# Side-chain changes in a nanobody modelled against a DUF4269 protein

The target was a DUF4269 domain-containing protein from Tunicatimonas, and the sequence used may represent just one domain of it.

Target sequence: MDFTNPDYLKTGNERQQQAYHAINQLAVFATLAPYNPVLTGTIPIGIDIPGSDLDIICEVYQPDAFIQDVKARFGYLPGFSVRQTVVQELPTVIINFCYQGWPFELFGQPLPATRQVAYRHMMIEHRILQLASPDFRLVIRQLKQAGMKTEPVFAHLLHLPNSPYDALLALAPFSDEQLFQLLSKNGYTA

Starting nanobody (VHH): QVQLQESGGGLVQAGGSLRLSCAASGSDISINDVTWYRQAPGKQREWVATMYSKGLKRYASSVEGRFTLSRDNAKNTVYLQMNSLKPEDTAVYYCNLGSKYFSYWGQGTQVTVSS

Predicted starting complex, target first:
């Protein structure tokens, strides 16, 4: 699956198709094209719940220019806000706004999108979901609706040690066989 | 820069109580998960309890009913109230501030429960 191109959403489930419509009406990917945008989070992998965000990571080397470009095109939208911070020793821009009932979050770092933590989490989550039984998605959604975030849910269900956010990334070097065995051990294969 | 400061550890007799604090700076605890872990000598670090950003609280079965999480958003601090302490609760207690973007650890605070 190529998550760097959002066209997969067109033929996805109903929520993915609604997300694609909003993204295209707003022209957010076309506008952000210079920043190599990638949709991440739960919508791309089909484990979202009501109220889930559209999380878009961007490759940003000039934060002030990025902010001005985004503000010029999206600054009128409800809930528009900009925050600059440092995340994992990298200058980071976080921009939020709402469109058609969708909360958007833009996350920019001076790092290719495929090397950003949000992408890496989504990729290992996707691999696990492809190997798991269908009931695994149902249990994930139930725990998320009860108030858990995605990475903690995976770590909980798979009995991973330590921080969920670290533990899930530690699975990235695992082979598909090792991931399948982990799922089978926890009862999530059919 | 995100920093976490644990405090409130110490020596206590079995059956006693301690209140641990995890004070954060550089990030808002109300929008992140705050988790307590503990590590006894010679053992793996184990999960104790999590305060999720939306307010849900979860506890390890070994501490449920004895430990209680709370938070004070004005002080950017999460508390772990530990009651009915047992010698088995002896460990270094760590807090972790987590989100899909980052994971930060405190330096830990020692809890020692004498029999």
């Amino acid at each position: 699956m190529d998550f760097t191109n959002p066209d997969y959403l067109k033929t996805g489930n109903e929520r993915q198709q609604q997300a694609y419509h909003a993204i295209n009406q707003l022209a957010v990917f076309a506008t952000l094209a210079p920043y190599n945008p990638v949709l991440t989070g739960t919508i791309p992998i089909g484990i979202d719940i009501p109220g889930s965000d559209l999380d878009i990571i961007c490759e940003v080397y000039q934060p002030d220019a990025f902010i001005q470009d985004v503000k010029a095109r999206f600054g009128y939208l409800p809930g528009f806000s900009v925050r600059q911070t440092v995340v994992q020793e990298l200058p980071t821009v976080i921009i939020n706004f709402c469109y058609q009932g969708w909360p958007f979050e833009l996350f920019g770092q001076p790092l290719p999108a495929t090397r950003q933590v949000a992408y890496r989490h989504m990729m290992i989550e996707h691999r696990i979901l492809q190997l798991a039984s269908p009931d695994f998605r149902l249990v994930i959604r139930q725990l998320k609706q009860a108030g858990m975030k995605t990475e903690p849910v995976f770590a909980h269900l798979l009995h991973l040690p330590n921080s969920p956010y670290d533990a899930l990334l530690a699975l990235a070097p695992f082979s598909d066989e090792q991931l399948f065995q982990l799922l089978s051990k926890n009862g999530y294969t059919a | 820069q995100v920093q976490l400061q644990e405090s409130g550890g110490g020596l206590v007799q079995a059956g006693g109580s301690l209140r641990l604090s995890c004070a954060a700076s550089g990030s808002d605890i109300s929008i992140n998960d705050v988790t307590w872990y503990r590590q006894a000598p010679g053992k793996q670090r184990e999960w104790v309890a999590t305060m999720y950003s939306k307010g849900l609280k979860r506890y390890a079965s070994s501490v449920e009913g004895r430990f209680t999480l709370s938070r004070d958003n004005a002080k950017n601090t999460v508390y772990l109230q530990m009651n009915s302490l047992k010698p088995e609760d002896t460990a270094v207690y760590y807090c972790n501030l987590g989100s899909k973007y980052f994971s930060y650890w405190g330096q830990g605070t020692q809890v020692t429960v004498s029999s």

The site comprised the target's helices and loops between Leu143 and Asp166, a helical patch at Val117, Ala118 and His121, and strand residues including Val87 and Phe107. Numbering runs sequentially along each chain and follows no antibody scheme.

All structures and effects described here were computed, and none was tested at the bench. Each variant was compared with the template, meaning the best design up to that point. The starting nanobody had no reliable pose on the target.

## 1. Lys100Tyr

The predicted effect of Lys100Tyr, in the binder's CDR3, was neutral. An aromatic ring replaced a flexible positive side chain, but neither version docked convincingly, so the template stayed.

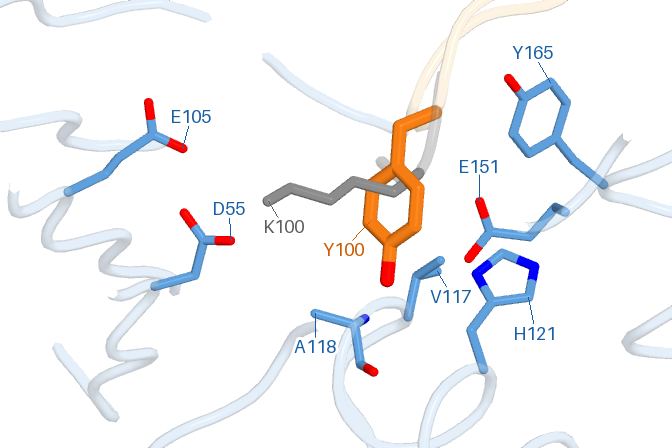
Lys100Tyr with target Val117, His121, Glu151 and Tyr165, showing the old side chain in gray, the new one in orange and target residues in blue. The close-ups each come from a single predicted structure, whose polar contacts are dashed; the text counts only contacts that most of the models share.

## 2. Tyr52Leu

Tyr52Leu, in CDR2, made no appreciable predicted difference. Exchanging the ring and its hydroxyl for an aliphatic group left the pose unresolved, and tyrosine was retained.

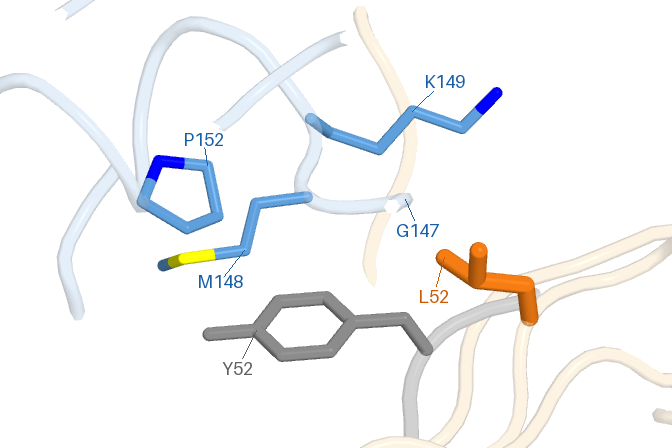
Tyr52Leu with target Gly147, Met148, Lys149 and Pro152.

## 3. Asp33Thr

In CDR1, Asp33Thr also had a neutral predicted effect and was set aside. Threonine removed the charge while remaining short and polar, and the placement was still uncertain.

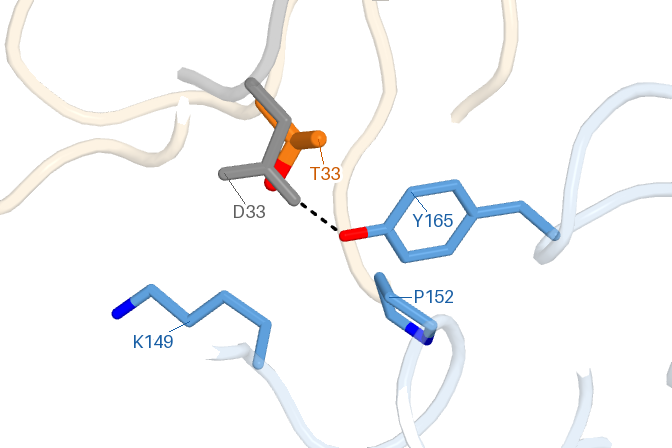
Asp33Thr with target Lys149, Pro152 and Tyr165.

## 4. Arg58Leu

Arg58Leu, in CDR2, left the prediction essentially unchanged. With no trustworthy pose for either design, losing the guanidinium group said little about this position, and arginine stayed.

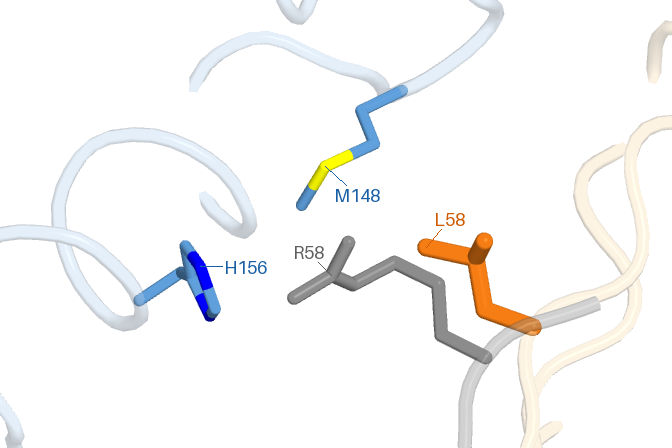
Arg58Leu with target Met148 and His156.

## 5. Tyr101Leu

For Tyr101Leu, in CDR3, the predicted effect was negative, and the change was dropped. Leucine kept hydrophobic bulk without the ring or hydroxyl, but no dependable contacts were available to explain the decline.

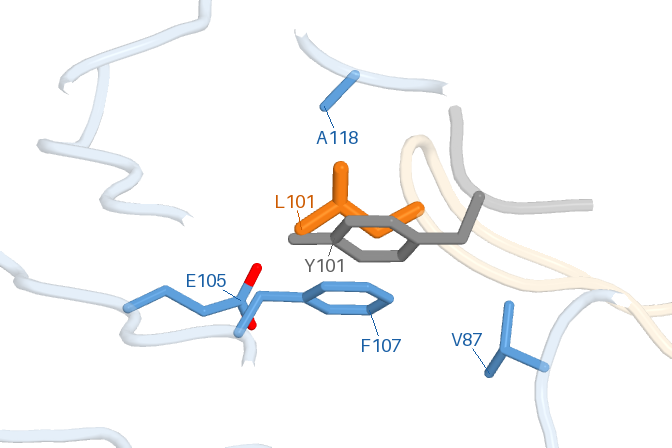
Tyr101Leu with target Val87, Glu105, Phe107 and Ala118.

## 6. Asp33Gln

Asp33Gln had a negative predicted effect and was discarded. Since uncharged threonine had been tolerated, glutamine's extra length was a likelier cause than its neutrality, though the unsettled poses could not confirm this.

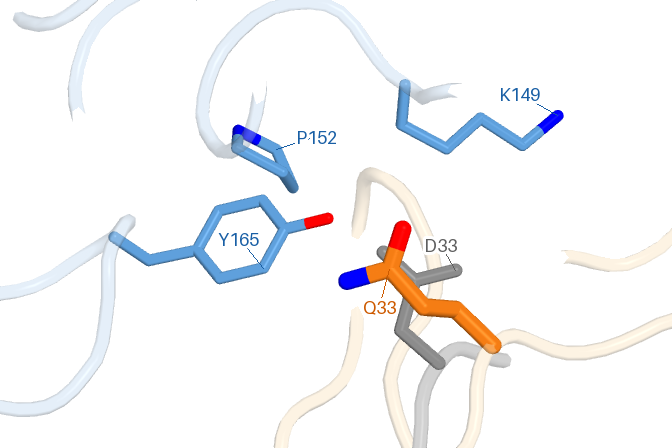
Asp33Gln with target Lys149, Pro152 and Tyr165.

## 7. Phe102Asn

The predicted effect of Phe102Asn, in CDR3, was negligible. A small amide in place of the hydrophobic ring brought no clearer pose, so the template kept phenylalanine.

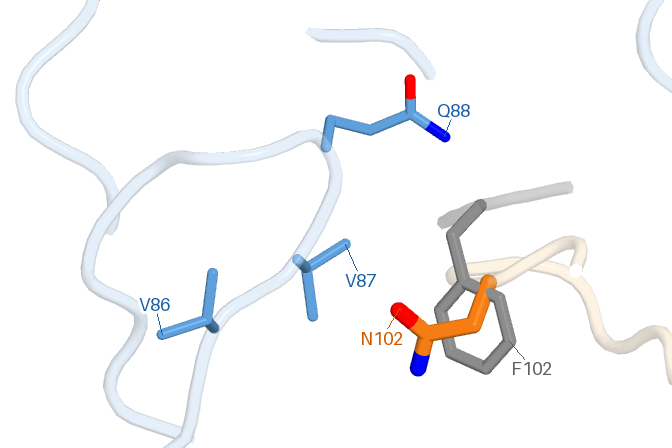
Phe102Asn with target Val86, Val87 and Gln88.

## 8. Tyr101Ala

Tyr101Ala came out negative in the prediction and was not kept. Again there was no reliable interface to inspect, but the losses with both leucine and alanine suggested that tyrosine's ring or hydroxyl mattered.

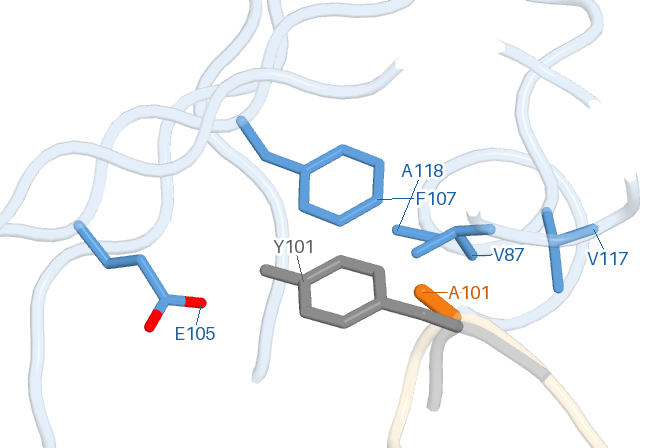
Tyr101Ala with target Val87, Phe107, Val117 and Ala118.

## 9. Arg58Tyr

With Arg58Tyr, the predicted effect was neutral. Tyrosine offered a flat surface and a hydrogen-bonding group without the charge, but the docking remained ambiguous and the template stood.

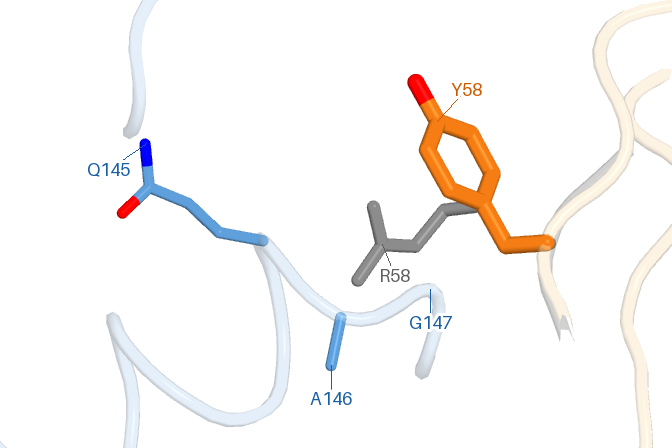
Arg58Tyr with target Gln145, Ala146 and Gly147, the old binder being laid onto the new pose.

## 10. Ile31Asp

Ile31Asp, in CDR1, had a positive predicted effect and became the template. The nanobody now adopted a credible pose, in which its Asp31 only grazed target Lys149. A carboxylate may suit that positive neighbour better than isoleucine did, but so marginal a contact hardly explained the gain.

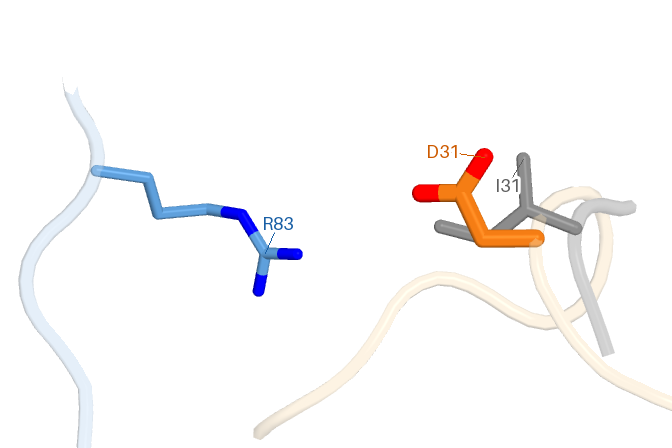
Ile31Asp with target Arg83.

## 11. Arg58Leu

On the Asp31 template, the predicted effect of Arg58Leu was negative, so arginine stayed. It had lain against target Met148 and His156 and hydrogen-bonded to the histidine. Leucine's side chain cannot form that bond, and the pose became unreliable. The same change had probably been neutral earlier because there was no settled interface to lose.

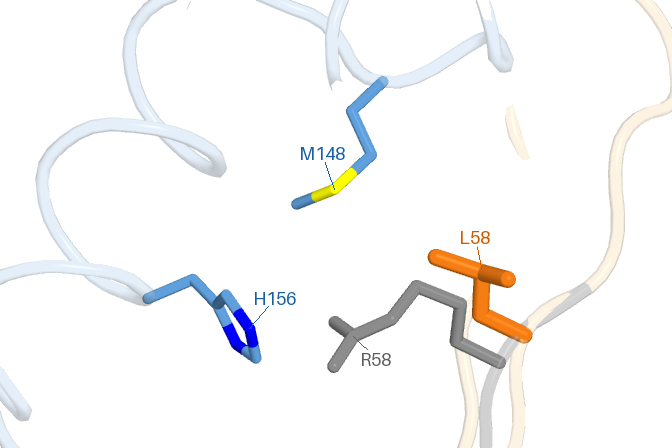
Arg58Leu with target Met148 and His156.

## 12. Asn96Thr

Asn96Thr, at the base of CDR3, was rejected with a negative predicted effect. The binder's asparagine had hydrogen-bonded to target Ser163, and with threonine the pose was no longer dependable. The shorter, branched side chain may have been unable to reach the serine.

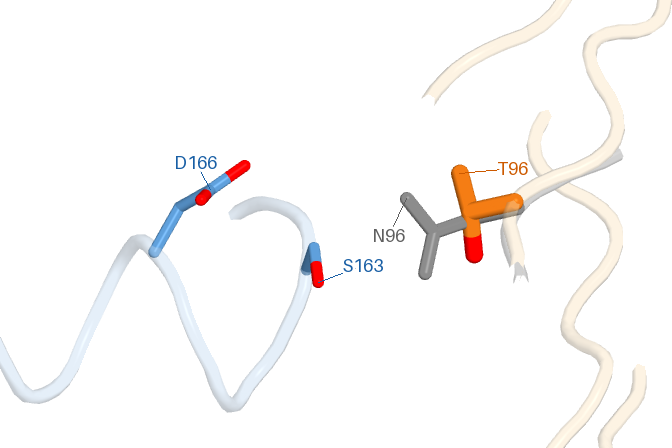
Asn96Thr with target Ser163 and Asp166.

## 13. Ser103Arg

The prediction for Ser103Arg, in CDR3, was positive, and the change was carried forward. Serine's hydrogen bond to target Asp166 became a salt bridge, a natural pairing for an acidic side chain.

The pose also shifted. Binder Asp33, Thr35 and Trp47 settled against target Pro164, Ser163 and Pro161, respectively. Hydrogen bonds were lost from binder Asp33 to target Tyr165, binder Tyr37 to the target Asn162 backbone, and binder Ser53 to target Lys149. The benefit could therefore have come from the new seating as well as the charge pair.

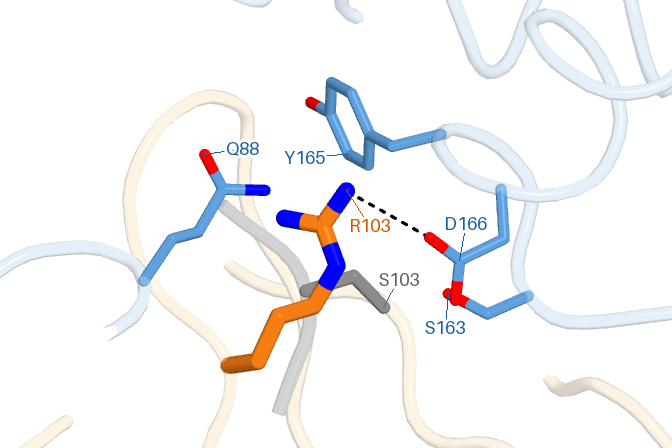
Ser103Arg with target Gln88, Ser163, Tyr165 and Asp166.

## 14. Asp33Met

Asp33Met had a strongly negative predicted effect and was dropped. Methionine touched the same target residues as aspartate, Pro152 and Pro164. Elsewhere, binder Arg58 traded a hydrogen bond to the target His159 backbone for one to His156, and binder Arg103 gained close contact with target Asp166.

These small differences did not account for so large a loss. Taken with the threonine and glutamine variants, the result suggested that position 33 tolerated long side chains poorly.

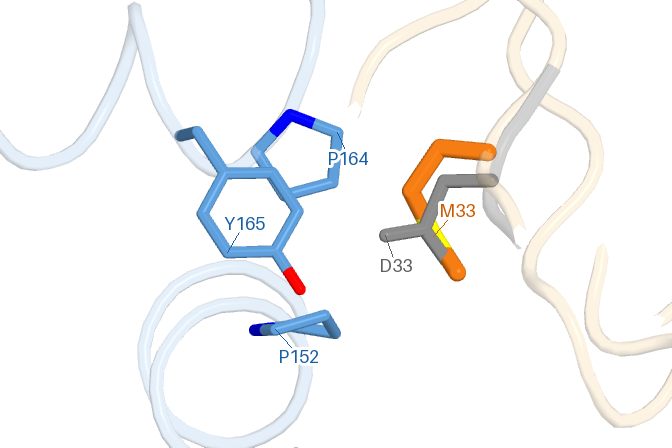
Asp33Met with target Pro152, Pro164 and Tyr165.

## 15. Lys100Arg

For Lys100Arg the predicted effect was positive, giving a new template. Lysine had rested against target Tyr165 alone. Arginine kept that contact, extended to target Val117, Ala118 and His121, and formed a salt bridge with Glu151. Both residues are positively charged, so the gain probably came from the reach and broad, flat shape of the guanidinium group.

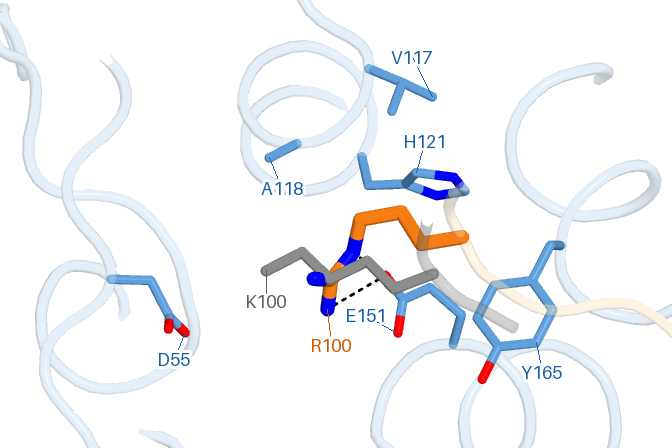
Lys100Arg with target Val117, Ala118, His121, Glu151 and Tyr165.

## 16. Arg58Lys

Arg58Lys gave a negative predicted effect, and arginine was retained. It had lain along target His159, whereas lysine only brushed target Leu143 and Met148 in a shifted pose. Binder Asp33 gained a salt bridge to target Lys149 but left Pro152 and Pro164, and binder Thr35 lost contact with target Ser163. Positive charge alone was apparently not enough at position 58 to hold the pose.

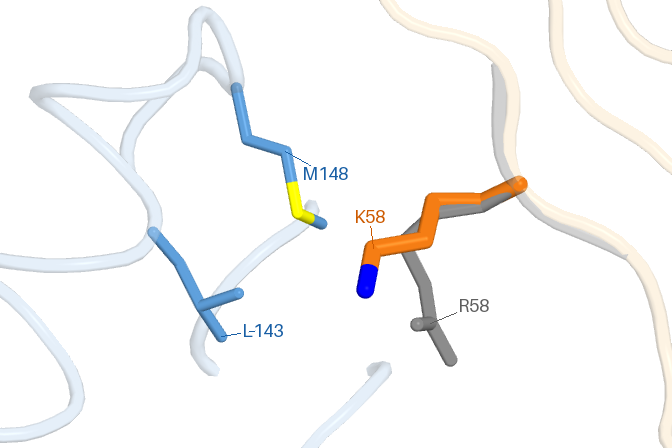
Arg58Lys with target Leu143 and Met148, the old binder being laid onto the new pose.

## 17. Arg100Val

The predicted effect of Arg100Val was strongly negative, and the template stood. Valine still touched target Val117 and Tyr165, but lost Ala118, His121 and the salt bridge to Glu151. This pocket seemed to need length and a charged tip as well as hydrophobic contact. Tyrosine's neutral result here had come before there was a reliable pose, so it was not a comparable test.

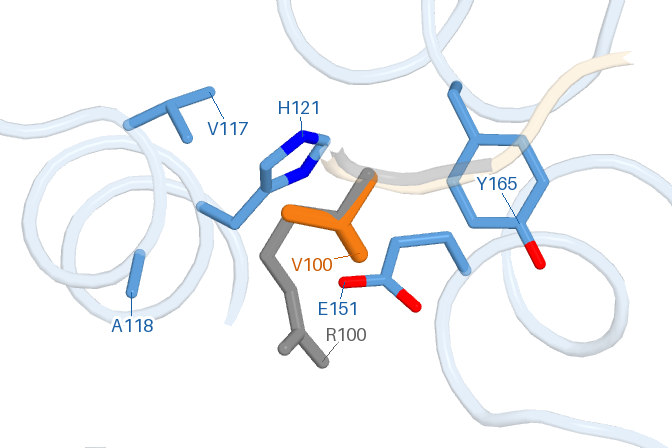
Arg100Val with target Val117, Ala118, His121, Glu151 and Tyr165.

## 18. Thr35Leu

Thr35Leu, in CDR1, had a positive predicted effect and was adopted. Threonine had touched target Ser163, and the larger leucine covered Asn162 as well. Binder Tyr37 gained a hydrogen bond to target Asn162, and binder Arg100 gained one to target His121, while binder Asp33, Thr50 and Tyr52 all lost contact with target Pro164. Leucine probably filled the space against this loop better, enough to outweigh those losses.

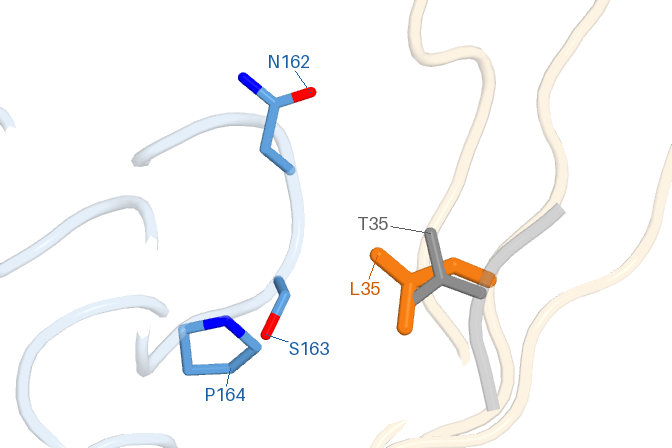
Thr35Leu with target Asn162, Ser163 and Pro164.

## The resulting design

The best design carried Ile31Asp/Thr35Leu/Lys100Arg/Ser103Arg. Its predicted advantage over the starting nanobody was large, and its interface was modelled with confidence.

Final sequence: QVQLQESGGGLVQAGGSLRLSCAASGSDISDNDVLWYRQAPGKQREWVATMYSKGLKRYASSVEGRFTLSRDNAKNTVYLQMNSLKPEDTAVYYCNLGSRYFRYWGQGTQVTVSS

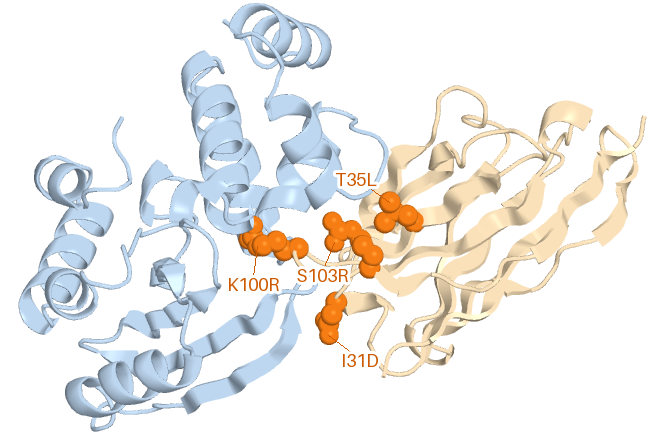
The whole final complex, with the target in pale blue, the binder in pale orange and the side chains that differ from the start as orange spheres.

## What this target wants from a binder

The predictions favored arginine at binder positions 100, 103 and 58. In the final model, Arg100 lay against target Val117 and Tyr165, hydrogen-bonded to His121 and paired with Glu151. Arg103 paired with target Asp166 and hydrogen-bonded to Ser163, while Arg58 stacked against and hydrogen-bonded to target His156 and His159.

Aromatic and aliphatic side chains supplied much of the remaining surface. Binder Tyr101 met target Val87 and Phe107, and binder Leu35, Tyr37 and Trp47 covered the target loop from Pro161 to Ser163. Binder Tyr52, Lys54 and Leu56 gathered around target Met148. Of these positions, only 35 was varied on a settled pose, where leucine was preferred to threonine.

The predictions also favored a short residue at binder position 33, beside target Pro152, along with aspartate at 31 and asparagine at 96, although the last two made no clear contact in the final model. They argued against long side chains at 33, leucine or alanine at 101, threonine at 96, valine at 100 and, once the pose had settled, leucine at 58. Even lysine was a poorer choice than arginine at both 58 and 100.